# Designing a minibinder against a YybH family protein

The target is a YybH family protein from Micromonosporaceae, possibly a single domain of it. The site spans a helix, neighboring loops and two stretches of strand, mixing nonpolar patches with charged side chains.

Target sequence: MGNATDPATPRGALDTLLTAIVAGDADAIVDCYAGVEDLHVFVEGPRWQTVGHTAVAKGWRDFCAAAMSVTAVDITDGPWVHGTDGDAAGEAGALSSLSATVRMSIRTVAGERAVPMRLTWVLRRDTDRWRIVHEHASQPLADPYGVGDWLVTPAAT

Starting minibinder, 85 residues: VIEIFEKLLEKIGDAYEFYKEVAYLIFKADSGTDNFSDEELREMGKVLLESMATYLEKEGDEEDAKELRKMMEENFDELVEYLTR

Backbone model:
Amino acid sequence: MGNATDPATPRGALDTLLTAIVAGDADAIVDCYAGVEDLHVFVEGPRWQTVGHTAVAKGWRDFCAAAMSVTAVDITDGPWVHGTDGDAAGEAGALSSLSATVRMSIRTVAGERAVPMRLTWVLRRDTDRWRIVHEHASQPLADPYGVGDWLVTPAAT
Amino acid sequence: VIEIFEKLLEKIGDAYEFYKEVAYLIFKADSGTDNFSDEELREMGKVLLESMATYLEKEGDEEDAKELRKMMEENFDELVEYLTR
């Protein structure tokens, strides 16, 4: 393949994912995730969780079908890697985790906006590459909740 | 117009709810609050409507997509008000 990105290592798997996201290539994105029903994702939105490869794939395909695109993903801190960090050391089933803060530049018909995120990926060694089995995304809390939602009763309405 | 629009929303289903969540996150991250100005709500509505139209096109629902795009040209403010209330 000759590509600069190679998912045979945990860091290479992350680079593969981020490259696919910027390319808007839903199939390449989805291929970064483990094809299992216990794939588990927390997104930063109001949805509580996403479980299973089918649901995760649908979310990415719907995103890529929308009139929006990720034009850049800048790692602002990290990646911090824990666990196995090499293809030579990993056996099938080995785990590694990566965490990072990023800034995603997202272009829509309303312009381009930067979206900061905190992410953790748990990767599992599949036969010849690392695939995501768990992902946790959150945005930094944009203080406050209006007049501090957790400090006052919401407008007593 | 709104009755036709509601039928399109029902057809789009879960994807509409997803687009709404994504637009919310993008604009909240940018503004630092979810107490959006009228201008921000208008821009969010634009993102939602365009995403709905492209979804219908990619699903092969070309006639519905054309109808939605016509409504976006002729009734934009009404649609945005509906989406942001």

All structures and binding effects described here are inferred by computation, not observed.

The binder's helix 2 initially runs from target Arg47 and Asp62, past Phe63 and Met68, to Ile106, Arg113 and Val115. Its helix 3 meets target Cys64 to Met68 and Thr108 to Ala110. Each trial changes the best binder so far, the incumbent, and is compared with it.

## Trial 1

Tighter or looser binding after L25Q+E43R+E50I?

Far looser, by prediction. Binder Leu25 originally touches target Glu44 and Gly45, Glu43 touches target Ala110, and Glu50 touches target Ala67 and Val109. The variant cannot be placed reliably, so the cause is unclear.

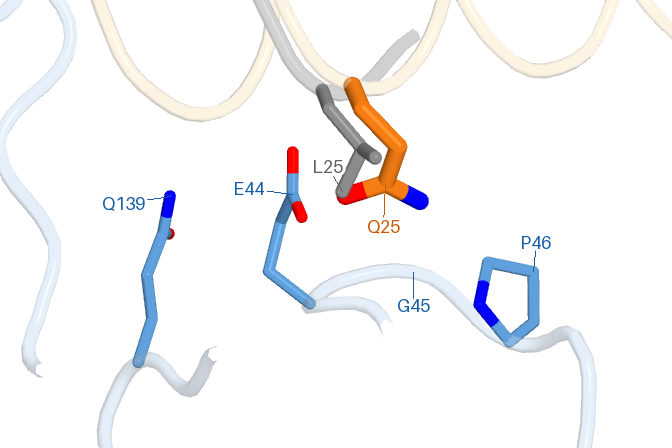
L25Q near target Glu44, Gly45 and Gln139, with the old side chain gray, the new one orange and target residues blue. Each close-up shows one of several predicted models, with close polar atoms joined by dashes; the text counts only contacts that most of the models share.

## Trial 2

Could A15Q+E21R weaken the interaction with the target?

Yes, a large weakening is predicted. Binder Ala15 only grazes target Asp62, but Glu21 forms a salt bridge with target Arg47, which an arginine might repel. No dependable bound structure emerges to check this.

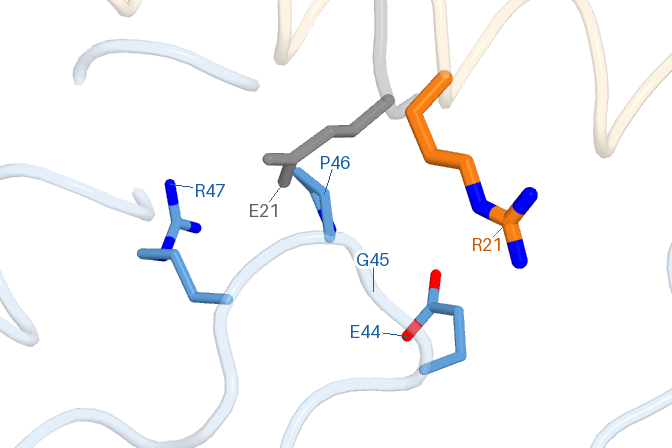
E21R beside target Pro46 and Arg47.

## Trial 3

After F18N+T33V+S51T, does the binder bind more or less avidly?

Less avidly, the prediction suggests. Binder Asn18 hydrogen-bonds to target Arg47 and Asp62 but gives up the ring's contact with target Phe63. Binder Thr51 loses serine's hydrogen bond to the target Ala67 backbone. Either loss could matter; loop position 33 makes no lasting contact.

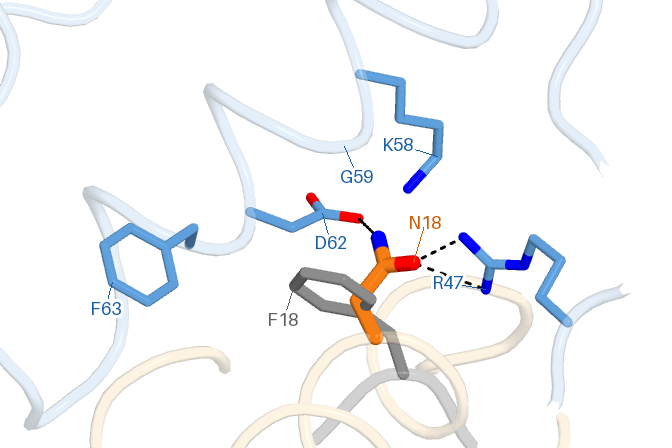
F18N among target Arg47, Asp62 and Phe63.

## Trial 4

Tighter or looser binding after Y19M+I26L?

Looser, as modelled. Binder Tyr19 hydrogen-bonds to the target Asp62 backbone and rests against Ala66 and Met68; methionine, lacking the hydroxyl, merely brushes Met68. Binder Leu26 keeps target Ile106 and Arg113 but misses Val115. The tyrosine is a plausible, unproven source of the loss.

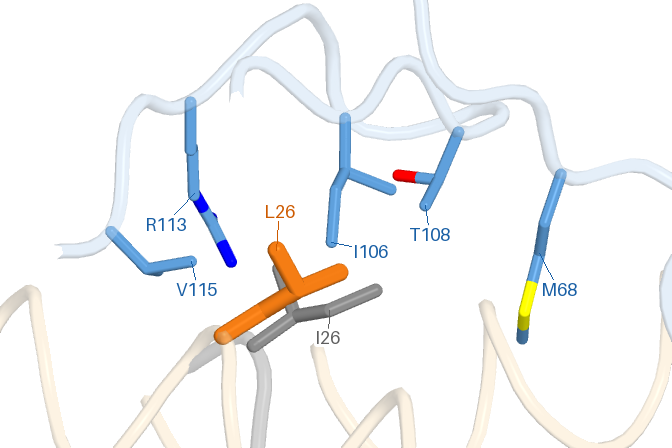
I26L facing target Ile106, Arg113 and Val115.

## Trial 5

Could G32S+K58I weaken the interaction?

Yes, weaker binding is expected. Binder Ile58 still touches target Ala65 but cannot reproduce lysine's hydrogen bond to the target Cys64 backbone. That may explain the result, though replacing the noncontacting loop glycine could also affect the binder's shape.

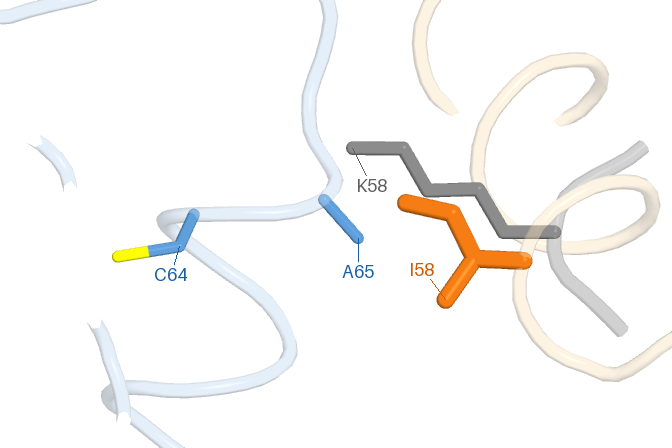
K58I beside target Cys64 and Ala65.

## Trial 6

After Y16F+D30E+G45A, is binding more or less avid?

Less avid, by computation. Binder Glu30 preserves the salt bridge to target Arg113, and binder positions 16 and 45 stay off the interface. Binder Lys46 loses target Val109, but the contacts offer no clear explanation.

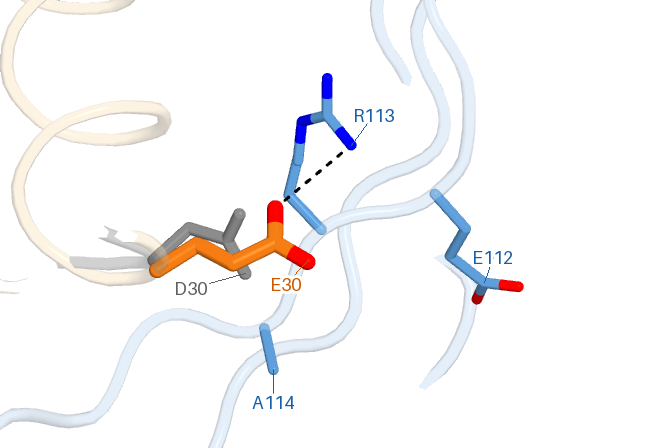
D30E beside target Arg113.

## Trial 7

Tighter or looser binding after A15H+E21L?

Much looser, the prediction says. Leucine cannot replace binder Glu21's salt bridge to target Arg47, and histidine adds bulk near target Asp62. The variant's placement is too uncertain to confirm either explanation.

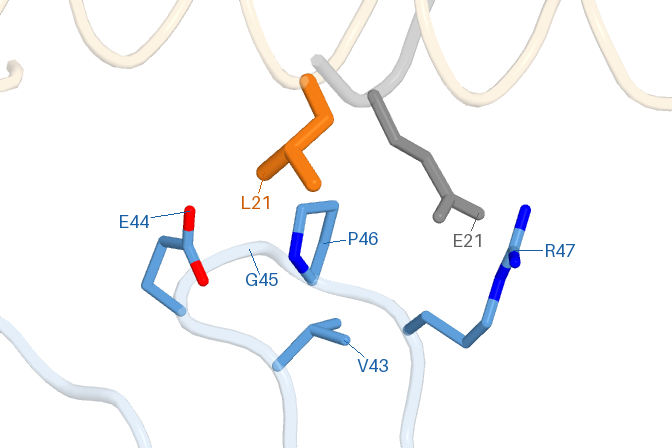
E21L near target Gly45, Pro46 and Arg47.

## Trial 8

Could I26T+K46E weaken the interaction?

Unlikely; it is predicted to strengthen it, and this design becomes the incumbent. Binder Thr26 keeps target Ile106, Arg113 and Val115, while Glu46 keeps target Val109. Binder Phe27 and Val47 replace Glu43 against target Ala110, and binder Ala15 settles onto target Asp62. These small shifts do not reveal which change helps.

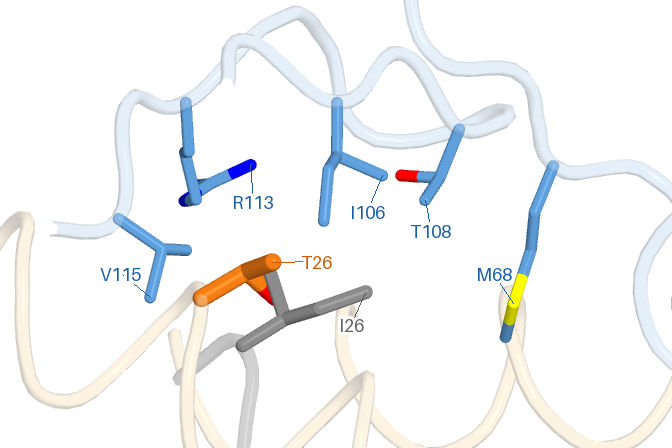
I26T facing target Ile106, Arg113 and Val115.

## Trial 9

After E21G+T33S, does the binder hold the target more or less avidly?

Less avidly, as modelled. In this incumbent, binder Glu21 lies against target Gly45 and Pro46. Glycine gives up that contact, and position 33, still away from the target, offers no apparent compensation.

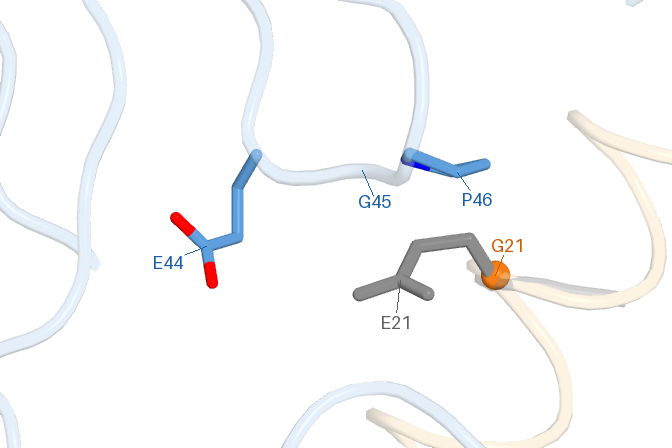
E21G near target Glu44, Gly45 and Pro46.

## Trial 10

Tighter or looser binding after V22A+Y55F?

Far looser, by prediction. Binder Val22 nestles among target Phe63, Met68 and Ile106, whereas alanine reaches only Met68. Either ring at binder position 55 just skims target Asp62 and Ala65, so an underfilled hydrophobic patch is the likelier cause.

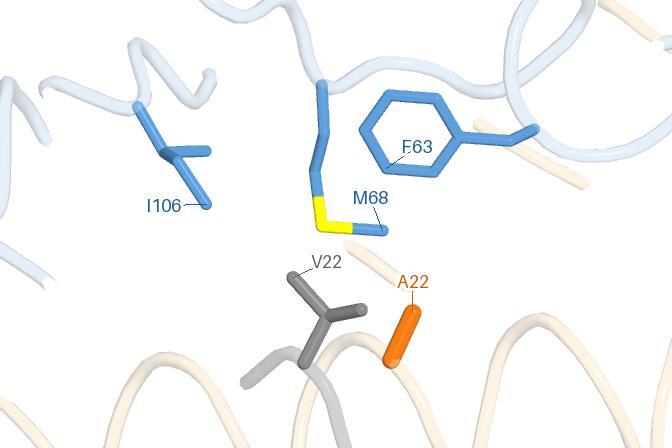
V22A among target Phe63, Met68 and Ile106.

## Trial 11

Could E17D+F18L+T26I weaken the interaction?

Probably not; computed binding strengthens, giving a new incumbent. Binder Leu18 touches target Gly59, Asp62 and Phe63, where the outgoing phenylalanine meets only Phe63, suggesting a better fit. Binder Asp17 grazes target Arg47, whose backbone gains a hydrogen bond from binder Glu21. The restored Ile26 meets target Ile106 and Arg113 but not Val115. No single change can take the credit.

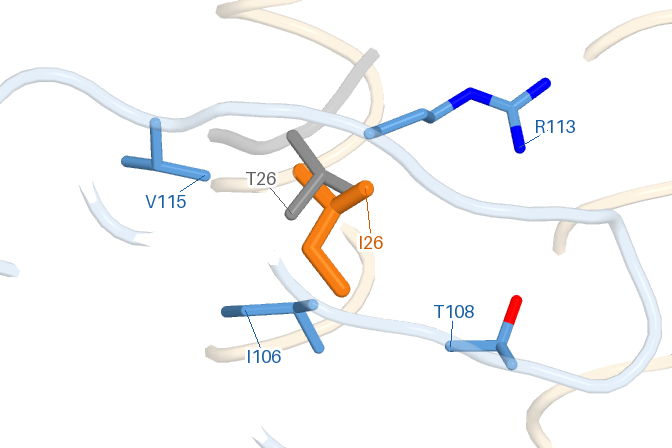
T26I near target Ile106, Arg113 and Val115.

## Trial 12

After A15R+L18D, is binding more or less avid?

Less avid, the calculation suggests. Binder Asp18 gains salt bridges to target Arg47 and Lys58, but leaves Phe63 and sits near the like-charged Asp62. Binder Arg15 still touches target Asp62, while binder Tyr19 loses its hydrogen bond and Glu21 its salt bridge. The new charge pairs apparently cannot repay these losses.

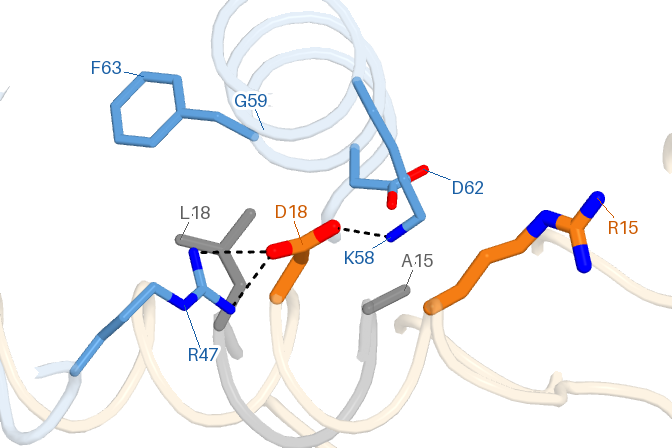
A15R+L18D among target Arg47, Lys58, Asp62 and Phe63.

## Trial 13

Tighter or looser binding after L25I+T54K?

Looser binding is expected. Binder Ile25 keeps target Glu44 and adds a backbone hydrogen bond to target Gln139. Binder position 54 shifts from target Ala66 to Ala67, and binder Lys58 loses its bond to target Cys64, perhaps disturbed by a second lysine one turn away.

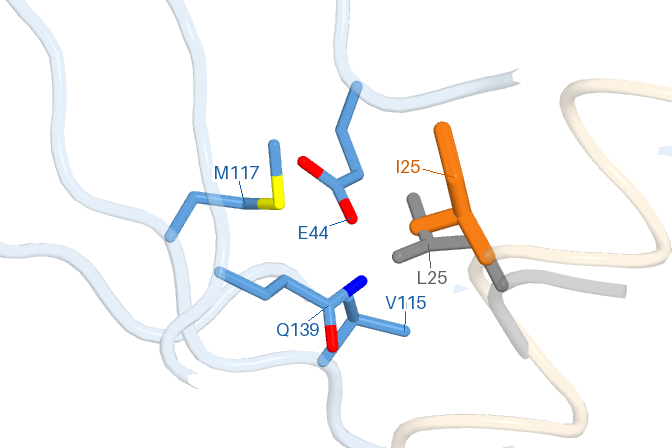
L25I near target Glu44, Val115 and Gln139.

## Trial 14

Could E21G+T54S weaken the interaction?

Unlikely; predicted binding is stronger, and both changes enter the incumbent. Binder Ser54 keeps target Ala66, adds Ala67 and hydrogen-bonds to the Ala65 backbone, while binder Ser51 regains its bond to Ala67. Binder Gly21 surrenders target Pro46 and Arg47, but binder Asp14 takes over the Arg47 salt bridge. Since E21G also appears in the losing trial 9, serine may drive the gain, though the backgrounds differ.

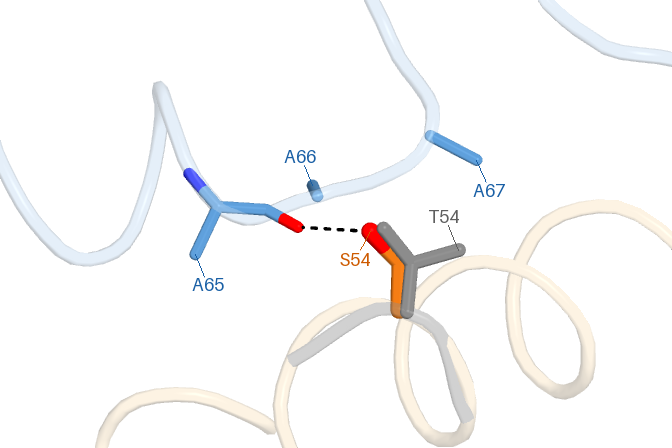
T54S beside target Ala65, Ala66 and Ala67.

## Trial 15

After L18G+L25M, does the binder bind more or less avidly?

Less avidly, by prediction. Binder Met25 extends beyond target Glu44 to Val115, Met117 and Gln139, but binder Gly18 abandons target Asp62 and Phe63. Lost packing and a more flexible helix may outweigh methionine's reach.

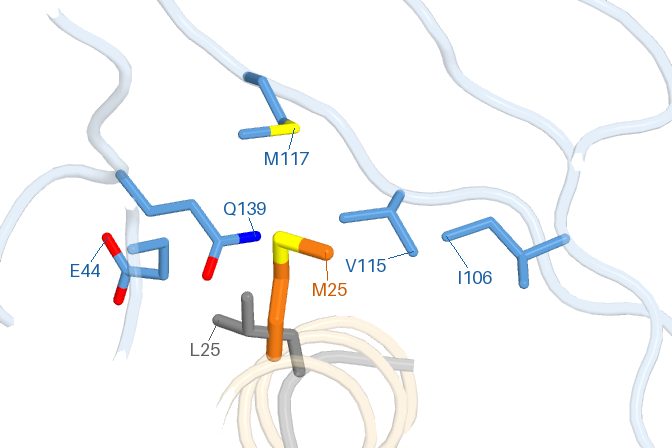
L25M among target Glu44, Val115, Met117 and Gln139.

## Trial 16

Tighter or looser binding after D14Q+A29L?

Looser, as computed. Binder Asp14 forms salt bridges with target Arg47 and Lys58, which neutral glutamine hardly reaches. Binder Leu29 touches target Val115 just as alanine does. Lost charge pairing seems responsible, although the added bulk could contribute.

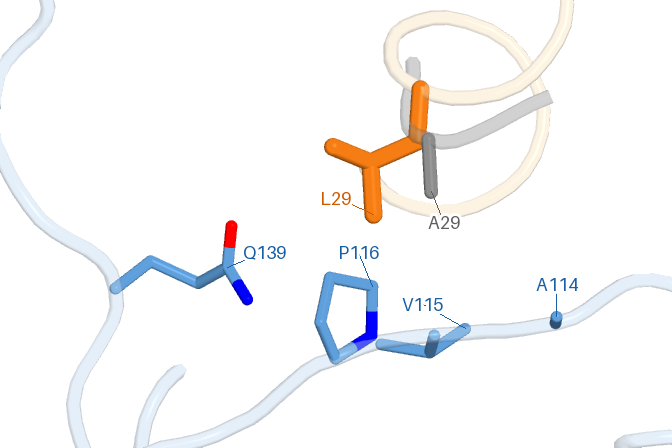
A29L beside target Val115 and Pro116.

## Trial 17

Could D30E+S51V+K58Q weaken the interaction?

Yes, it is predicted to weaken it greatly. Binder Val51 gains target Met68 but loses the hydrogen bond to Ala67, and binder Ser54 slips off target Ala66. Binder Gln58 bonds to the backbone of target Ala65 instead of Cys64, while Glu30 keeps target Arg113. Disrupted bonding along helix 3 is a reasonable inference, though D30E also features in the losing trial 6.

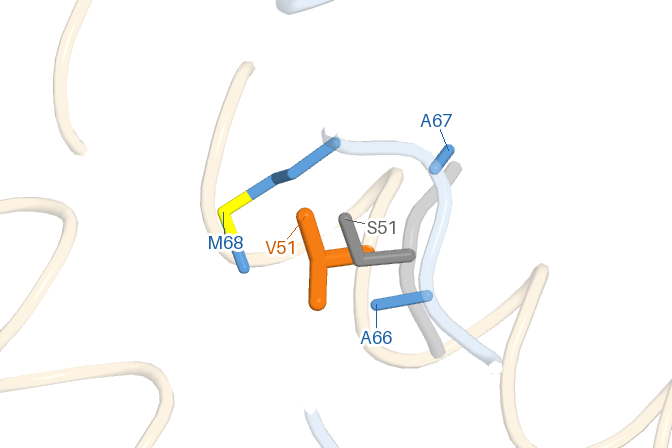
S51V beside target Ala66, Ala67 and Met68.

## The resulting design and what the target wants

The best design comes from trial 14. It carries E17D+F18L+E21G+K46E+T54S and is predicted to bind far better than the start, with a confidently modelled interface.

Final sequence: VIEIFEKLLEKIGDAYDLYKGVAYLIFKADSGTDNFSDEELREMGEVLLESMASYLEKEGDEEDAKELRKMMEENFDELVEYLTR

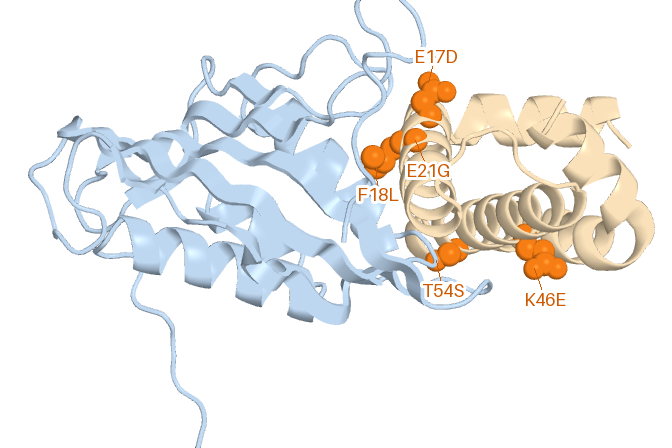
The final complex, with the target pale blue, the binder pale orange and side chains that differ from the start as orange spheres.

On binder helix 2, the predictions favor a nonpolar center: leucine at 18 against target Phe63, valine at 22 against target Phe63 and Met68, and tyrosine at 19 bonding to the target Asp62 backbone. Position 26 accepts either β-branched residue tried, isoleucine or threonine. Aspartates flank this center, with binder Asp14 pairing with target Arg47 and Lys58, and binder Asp30 with target Arg113.

On helix 3, they favor hydrogen-bond donors facing the target backbone from Cys64 to Ala67: small serines at binder positions 51 and 54, and lysine at 58.

They disfavor designs that shrink binder Val22, put a polar residue or glycine at 18, remove those donors, or leave target Arg47 without an acidic partner. Because every trial combines changes, each preference remains an inference.